Client: My target is a tetratricopeptide repeat protein from Chloroflexota: MYDSNLTHEEREKFIRLCQAAQASVRAGNLTEARLYYRVAVQLHPYSSSVWLALAKIASTVADQQVALENVLSINPRHPEARQLLADLMTSGGSSPA

My starting binder is this nanobody: QVQLVESGGGLVQPGGSLRLSCAASRSISLLRIMGWYRQAPGKERESVASHNGFGSTNYADSVKGRFTISRDNAKNTVYLQMNSLKPEDTAVYYCTTENPVRREESWGQGTQVTVSS

Predicted complex (target, then binder):
């Protein structure tokens, strides 16, 4: 487990941001949830769980793809992220060259 | 693979303004960091400005208050508004994008800015 780069204060802030994001999702406030999670990944960019959360609520394909690729960069065997990325790649292609 | 193309450089007098543009070949995620670097002759490449997609910006001390970075996600473009230009701003300016996890970065070819009287 590799989270040794956070100060105590940064870890506490990260936890509060994730909790606020989760509450925002439950309330249907996805714009606020994305803001909280985006700050959380600035503090702790190696949290695969937060990248996955961002992917699930992403408002654009570009954001979803980056978030899923980051999950797989951290945890290459993540089965949900692999499936979601595969689905994204096969459902999005339409435009000619 | 995203391609970045800079434009808007040129020759300008001290005190003048230029607006640099960096067009991406496809949509750039808000989760990527966009930035501008510059390299003057005989000097190391230095960071000028960065934008993290959420409105958070950083600037080199030498350009604060004069340069503004902005992003237009609908046009897949990032801008650098350069005001009150000085001869010391003369450099090739490069647009960059960076993934904060994979630490990969892409660079444009650069655009020359020359400030001289």
């Amino acid at each position: 487990m590799y989270d040794s780069n956070l100060t105590h204060e940064e870890r506490e802030k990260f936890i509060r941001l994730c909790q606020a994001a989760q509450a925002s999702v439950r309330a249907g406030n996805l714009t606020e949830a994305r803001l909280y999670y985006r700050v959380a990944v600035q503090l702790h960019p190696y949290s695969s769980s937060v990248w996955l959360a961002l992917a699930k609520i992403a408002s654009t394909v570009a954001d979803q793809q980056v978030a899923l690729e980051n999950v797989l960069s951290i945890n290459p065997r993540h089965p949900e992220a692999r499936q979601l990325l595969a689905d994204l790649m096969t459902s999005g292609g339409s435009s000619p060259a | 693979q995203v391609q970045l193309v800079e434009s808007g450089g040129g020759l300008v007098q001290p005190g003048g303004s230029l607006r640099l543009s960096c067009a991406a070949s496809r949509s750039i995620s808000l989760l990527r960091i966009m930035g501008w670097y510059r390299q003057a002759p005989g000097k190391e490449r230095e960071s000028v400005a960065s934008h993290n997609g959420f409105g958070s910006t950083n600037y080199a001390d030498s350009v604060k208050g004069r340069f503004t970075i902005s992003r237009d996600n609908a046009k897949n473009t990032v801008y650098l508004q350069m005001n009150s230009l000085k001869p010391e701003d003369t450099a090739v300016y490069y647009c960059t994008t960076e993934n904060p996890v994979r630490r990969e970065e892409s660079w444009g070819q650069g655009t020359q800015v020359t400030v001289s009287s």

Where do they meet?

Consultant: On a mostly helical face of the target. In the binder's CDR1 loop, Ser29 hydrogen-bonds to target Asp63, and Leu31 lies against Trp51, Asp63, Val66 and Ala67. In CDR2, Phe54 rests on target Arg38 and Gln42. In CDR3, Asn99 hydrogen-bonds to target Asn70, Pro100 meets target Trp51, Val101 covers target Pro45, Tyr46, Trp51, Asn70 and Ile74, and Arg102 reaches target Ser73. Numbering is sequential along each chain, with no antibody scheme. All structures and outcomes here come from comparing computed models, not from measurement.

Client: Is a candidate with Ser27Thr, Ser29Gly and Phe54Pro worth pursuing for binding?

Consultant: No, it is predicted to bind worse than the start. It has no reliable placement, so its contacts are unknown. Glycine lacks the hydroxyl that Ser29 offers target Asp63, and proline lacks the aromatic ring that covers target Arg38 and Gln42. Either loss could matter.

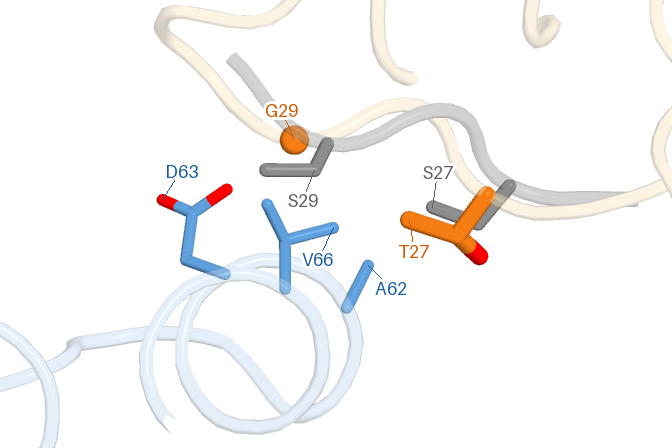
Ser29Gly and Ser27Thr are overlaid on the earlier pose, with old side chains gray, new ones orange, and target Ala62, Asp63 and Val66 blue. These views use one predicted model apiece and draw its polar contacts as dashes; only those that persist from model to model count as bonds in the text.

Client: Asn58Lys, Asn99Leu and Pro100Gly would impair recognition of the target. True?

Consultant: True, recognition is predicted to suffer, and the docking is uncertain. Leucine cannot reproduce Asn99's hydrogen bond to target Asn70, while glycine may loosen the loop where Pro100 meets target Trp51. Binder Asn58 has no consistent contact to lose.

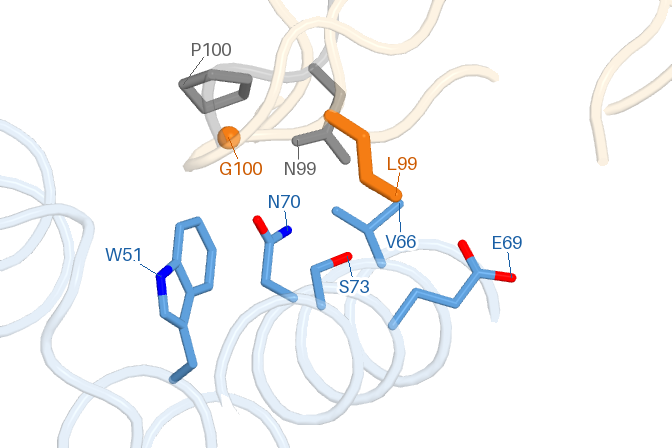
Asn99Leu and Pro100Gly appear with target Trp51, Val66, Glu69, Asn70 and Ser73.

Client: Does binding get worse or better with Ser27Met alone?

Consultant: Worse, the prediction says, so the start remains the current lead. Ser27, in CDR1, has no stable partner on the target, and the candidate cannot be placed with confidence. The contacts offer no explanation.

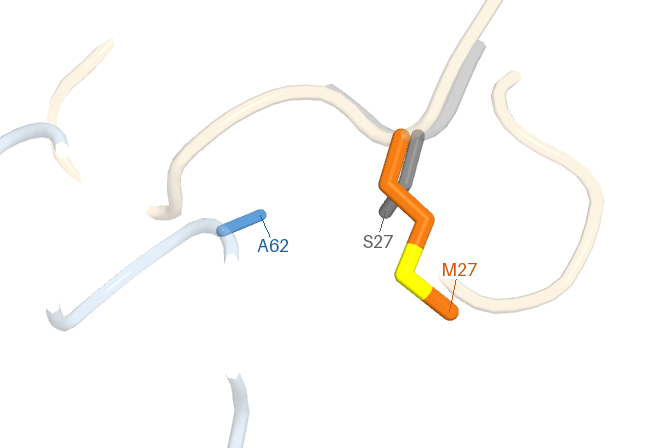
Ser27Met is overlaid on the earlier pose beside target Ala62.

Client: Is Ser27Met with Leu30Asp and Leu31Phe worth pursuing?

Consultant: Yes, predicted binding is far better, and this becomes the current lead. Met27 now lies against target Thr60 and Ala62. Where Leu30 only grazes the target, Asp30 makes a backbone hydrogen bond with Asp63, despite their like charges. Phe31 keeps target Trp51, Asp63 and Val66 and reaches Leu54, though binder Pro100 loses its packing against Trp51. The larger ring plausibly fills this mostly hydrophobic patch better, but no single mutation can take the credit.

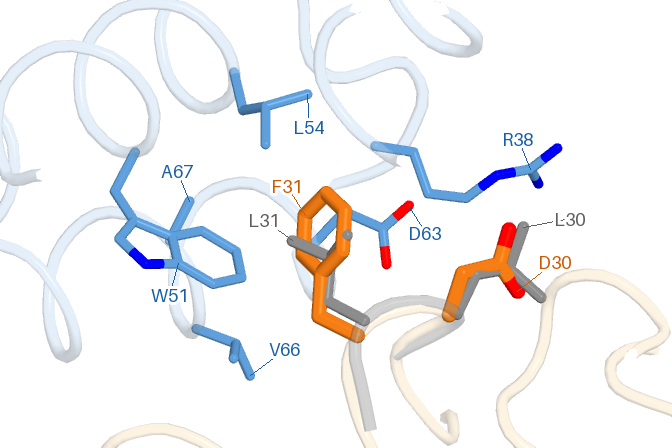
Leu31Phe and Leu30Asp appear with target Arg38, Trp51, Leu54, Asp63, Val66 and Ala67.

Client: Adding Asp30Asn, Arg32Phe and Pro100Ile would impair recognition. True?

Consultant: True, and severely, in the model. Locally things look attractive: Asn30 removes the charge conflict and adds a hydrogen bond to target Asp63, while Phe32 and Ile100 turn marginal contacts into packing on target Val66 and Trp51, respectively. Yet Met27 loses target Thr60, and Arg102 loses target Ser73. Local gains may come at the expense of the overall fit.

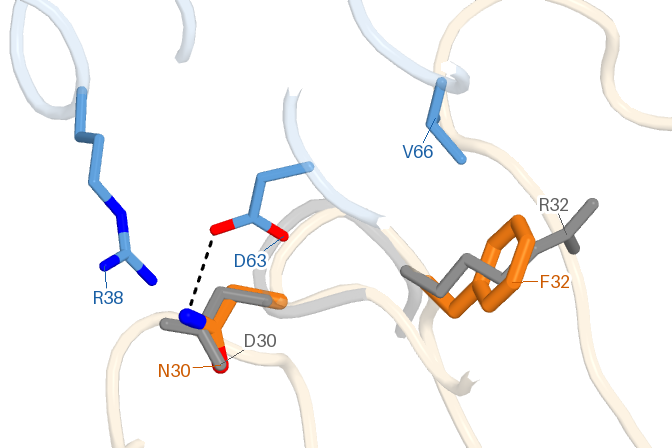
Asp30Asn and Arg32Phe appear with target Arg38, Asp63 and Val66.

Client: Is binding worse or better with Ser29Tyr and Asp30Tyr?

Consultant: Far worse, by prediction, with no dependable binding arrangement. In the current lead, both residues hydrogen-bond to target Asp63, and Ser29 nestles against target Ala62 and Val66. Two bulky rings may not fit there.

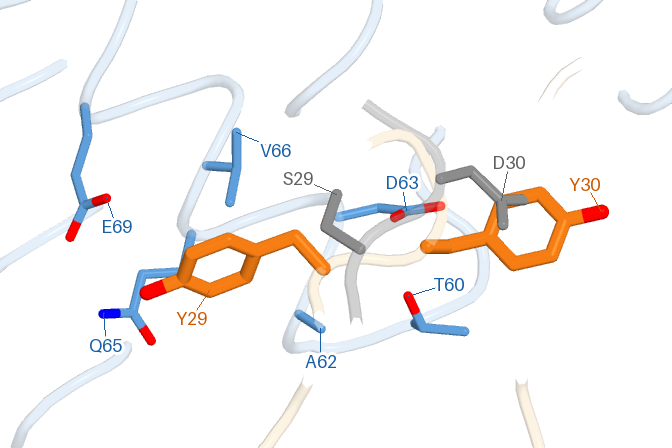
Ser29Tyr and Asp30Tyr are overlaid on the earlier pose with target Thr60, Ala62, Asp63, Gln65, Val66 and Glu69.

Client: Is Asn52Asp worth pursuing?

Consultant: Yes, it is predicted to bind better and joins the current lead. This CDR2 position goes from no consistent contact to brushing target Gln42. The gain belongs to this mutation, although so faint a contact hardly explains it. Adding negative charge without adding bulk may suit the region around target Arg38.

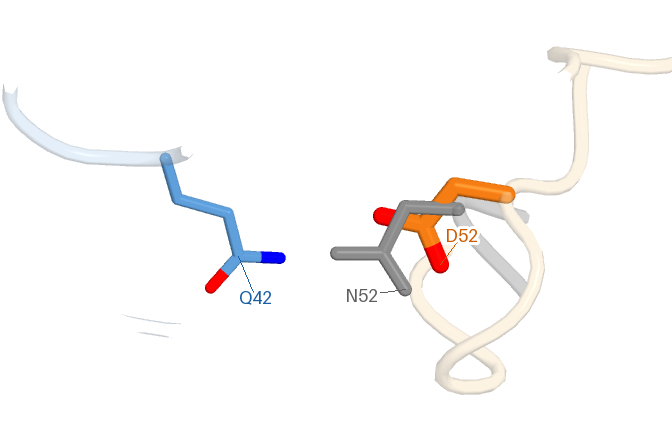
Asn52Asp appears with target Gln42.

Client: Asp52Asn with Asn99Ser would impair recognition. True?

Consultant: True, the predicted loss is large, and the binder's position becomes unclear. This undoes the previous gain and shortens residue 99, whose new hydroxyl may fall short of target Asn70. Both could contribute.

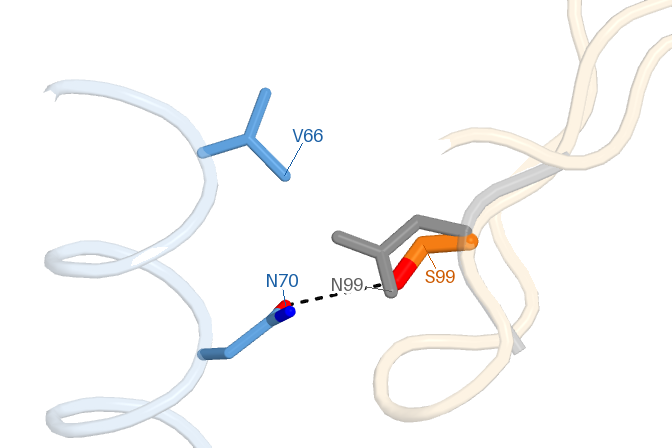
Asn99Ser appears with target Val66 and Asn70.

Client: Does binding get worse or better with Arg26Met and Asn99Asp?

Consultant: Far worse in the model, which finds no convincing complex. Binder Arg26 only skims target Gln65. Aspartate at 99 keeps asparagine's shape but loses its hydrogen-bond donor and brings negative charge near target Glu69, which may spoil the pairing with Asn70.

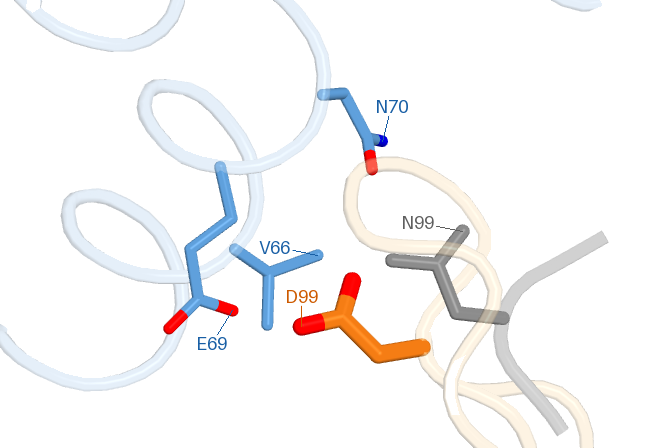
Asn99Asp is overlaid on the earlier pose with target Val66, Glu69 and Asn70.

Client: Is the Ser29Val, Phe31Tyr and Phe54Leu candidate worth pursuing?

Consultant: No, it is expected to bind far worse, and its placement is unreliable. Valine has no hydroxyl for target Asp63. Tyrosine adds a polar tip where Phe31 sits among target Arg38, Trp51, Leu54, Asp63, Val66 and Ala67. Leucine offers no flat face to target Arg38 and Gln42. Any of these could be responsible.

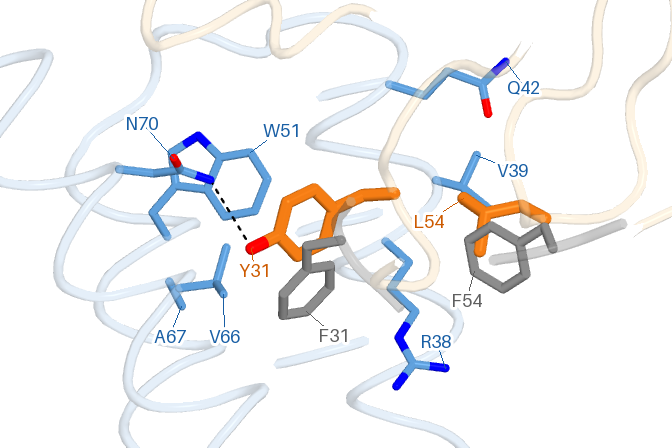
Phe31Tyr and Phe54Leu appear with target Arg38, Val39, Gln42, Trp51, Val66, Ala67 and Asn70.

Client: Arg26Leu with Asp52Glu would impair recognition. True?

Consultant: True, computed recognition falls sharply. Residue 26 loses its faint touch on target Gln65, Glu52 brushes target Gln42 just as aspartate does, and Met27 slips off target Thr60. These small changes don't readily explain so large a drop.

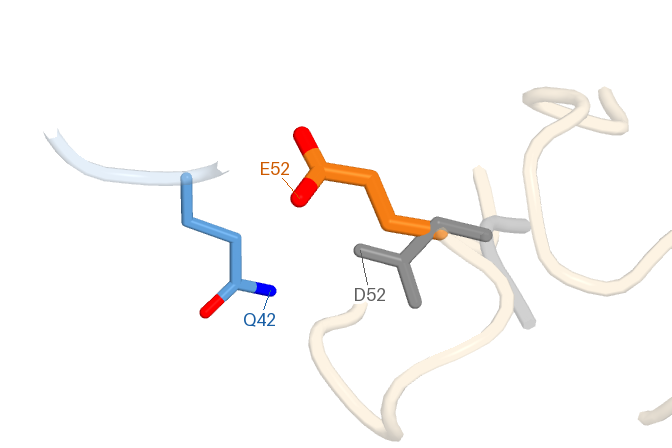
Asp52Glu appears with target Gln42.

Client: Is binding worse or better with Glu98Lys?

Consultant: Worse, according to the prediction. Neither side chain at this CDR3 position holds a lasting contact with the target, so the cause is unclear. Reversing the charge might alter the loop's shape or its longer-range electrostatics.

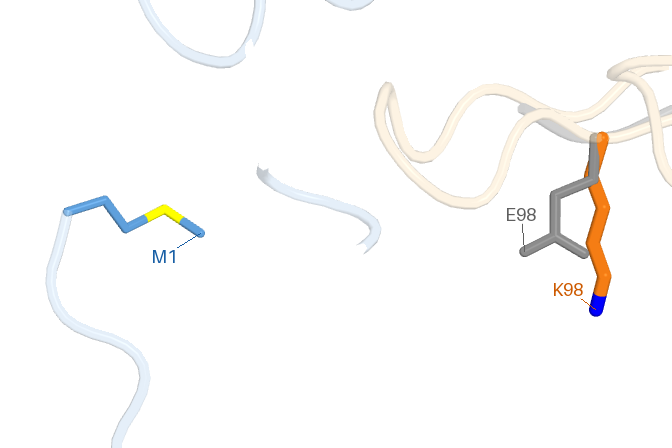
Glu98Lys appears with target Met1.

Client: Is Ser29Tyr with Phe31Tyr worth pursuing?

Consultant: No, modelled binding is far worse, and no trustworthy docking emerges. Tyr29 may crowd the spot where serine bonds to target Asp63, and Tyr31 may bury a hydroxyl in the patch around target Trp51. Neither is tested alone, so the blame can't be divided.

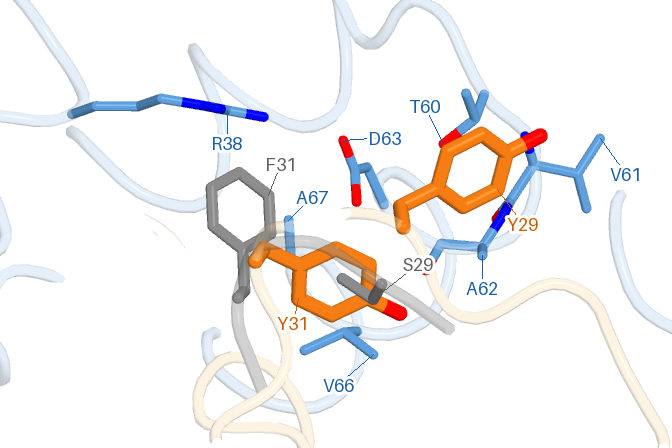
Phe31Tyr and Ser29Tyr are overlaid on the earlier pose with target Arg38, Thr60, Val61, Ala62, Asp63, Val66 and Ala67.

Client: Ile28Phe, Asp30Ser and Arg32Lys would impair recognition. True?

Consultant: True, by a wide predicted margin. Binder positions 28 and 32 still only graze target Ala62 and Val66, and Val101 gains target Pro45. In the current lead, Asp30 forms a salt bridge with target Arg38. Ser30 hydrogen-bonds to both Arg38 and Asp63 but carries no charge, so losing that attraction is a plausible cost.

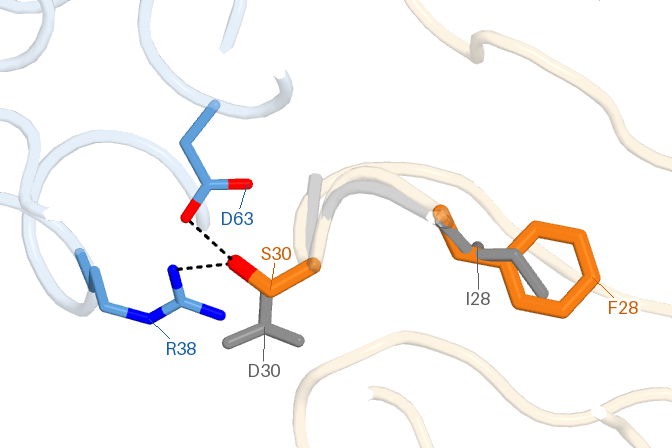
Asp30Ser and Ile28Phe appear with target Arg38 and Asp63.

Client: Does binding get worse or better with Gly55Leu and Asn58Lys?

Consultant: Far better, the model predicts, and both enter the current lead. Neither CDR2 position contacts the target consistently, before or after. Elsewhere, Phe54 gains packing against target Val39, and Asp30 gains a backbone hydrogen bond with target Arg38. That suggests an indirect effect, perhaps a steadier loop once the flexible glycine is replaced, though the two contributions can't be separated.

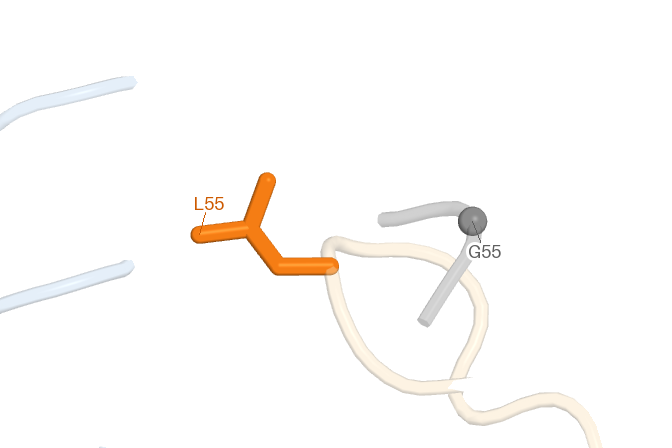
Gly55Leu is shown with the old binder overlaid on the new pose and no target residue near enough to draw.

Client: Is the Ser29Ala, Phe31Asp and Arg102Lys candidate worth pursuing?

Consultant: No, predicted binding is far worse, and the complex is poorly defined. Asp31 would put a charge into the hydrophobic patch, beside the like-charged target Asp63. Ala29 lacks serine's hydroxyl, and lysine may not reproduce Arg102's packing on target Glu69 and Ser73 or its salt bridge to Glu69.

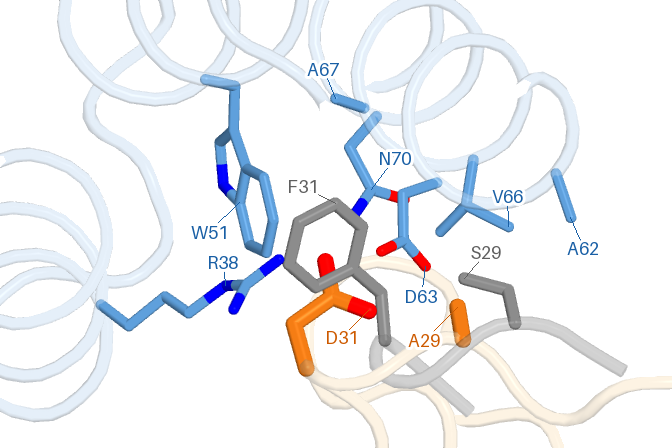
Phe31Asp and Ser29Ala appear with target Arg38, Trp51, Ala62, Asp63, Val66, Ala67 and Asn70.

Client: Ser29Val, Asn99Leu and Arg102Trp would impair recognition. True?

Consultant: True, a steep decline is predicted, with no settled binding geometry. The binder's polar partners for target Asp63, Asn70 and Glu69 all turn hydrophobic. The added nonpolar surface probably can't replace those hydrogen bonds and the salt bridge.

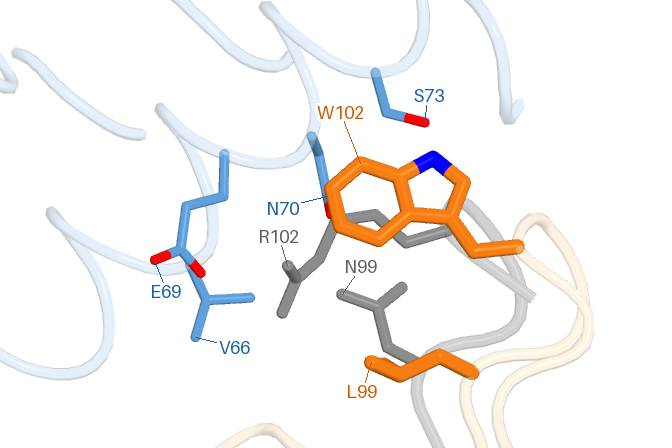
Arg102Trp and Asn99Leu are overlaid on the earlier pose with target Val66, Glu69, Asn70 and Ser73.

Client: Which design comes out best overall?

Consultant: The one carrying Ser27Met, Leu30Asp, Leu31Phe, Asn52Asp, Gly55Leu and Asn58Lys. It is predicted to bind far better than the start, with a confidently modelled interface. Its sequence is: QVQLVESGGGLVQPGGSLRLSCAASRMISDFRIMGWYRQAPGKERESVASHDGFLSTKYADSVKGRFTISRDNAKNTVYLQMNSLKPEDTAVYYCTTENPVRREESWGQGTQVTVSS

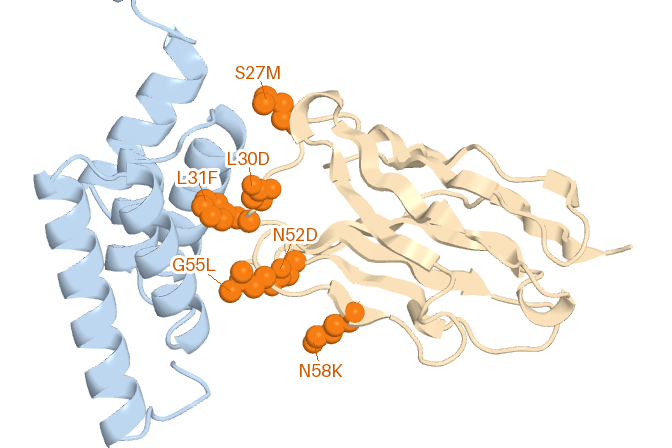
The final complex shows the target in pale blue, the binder in pale orange, and side chains that differ from the start as orange spheres.

Client: So what does this target want from a binder?

Consultant: The predictions favor a hydrophobic center ringed by polar partners. In CDR1, that means Phe31 against target Trp51, Leu54, Val66 and Ala67, a small Ser29 bonding to target Asp63, and an acidic Asp30 near target Arg38. Met27 rests on target Ala62, but is favored only alongside the mutations at 30 and 31.

In CDR2, they favor aromatic Phe54 across target Leu35, Arg38, Val39 and Gln42, supported by a short acidic Asp52 and the Leu55 and Lys58 pair. In CDR3, they favor Asn99's amide for target Asn70, nonpolar Val101 against target Tyr46, Trp51 and Ile74, and positive Arg102 for target Glu69.

They argue against lysine at binder position 98, bulk at 29, an uncharged residue at 30, polarity at 31, and replacing Phe54, Asn99 or Arg102. Apart from the first, those warnings come from combined mutations, so they are less certain for any one position.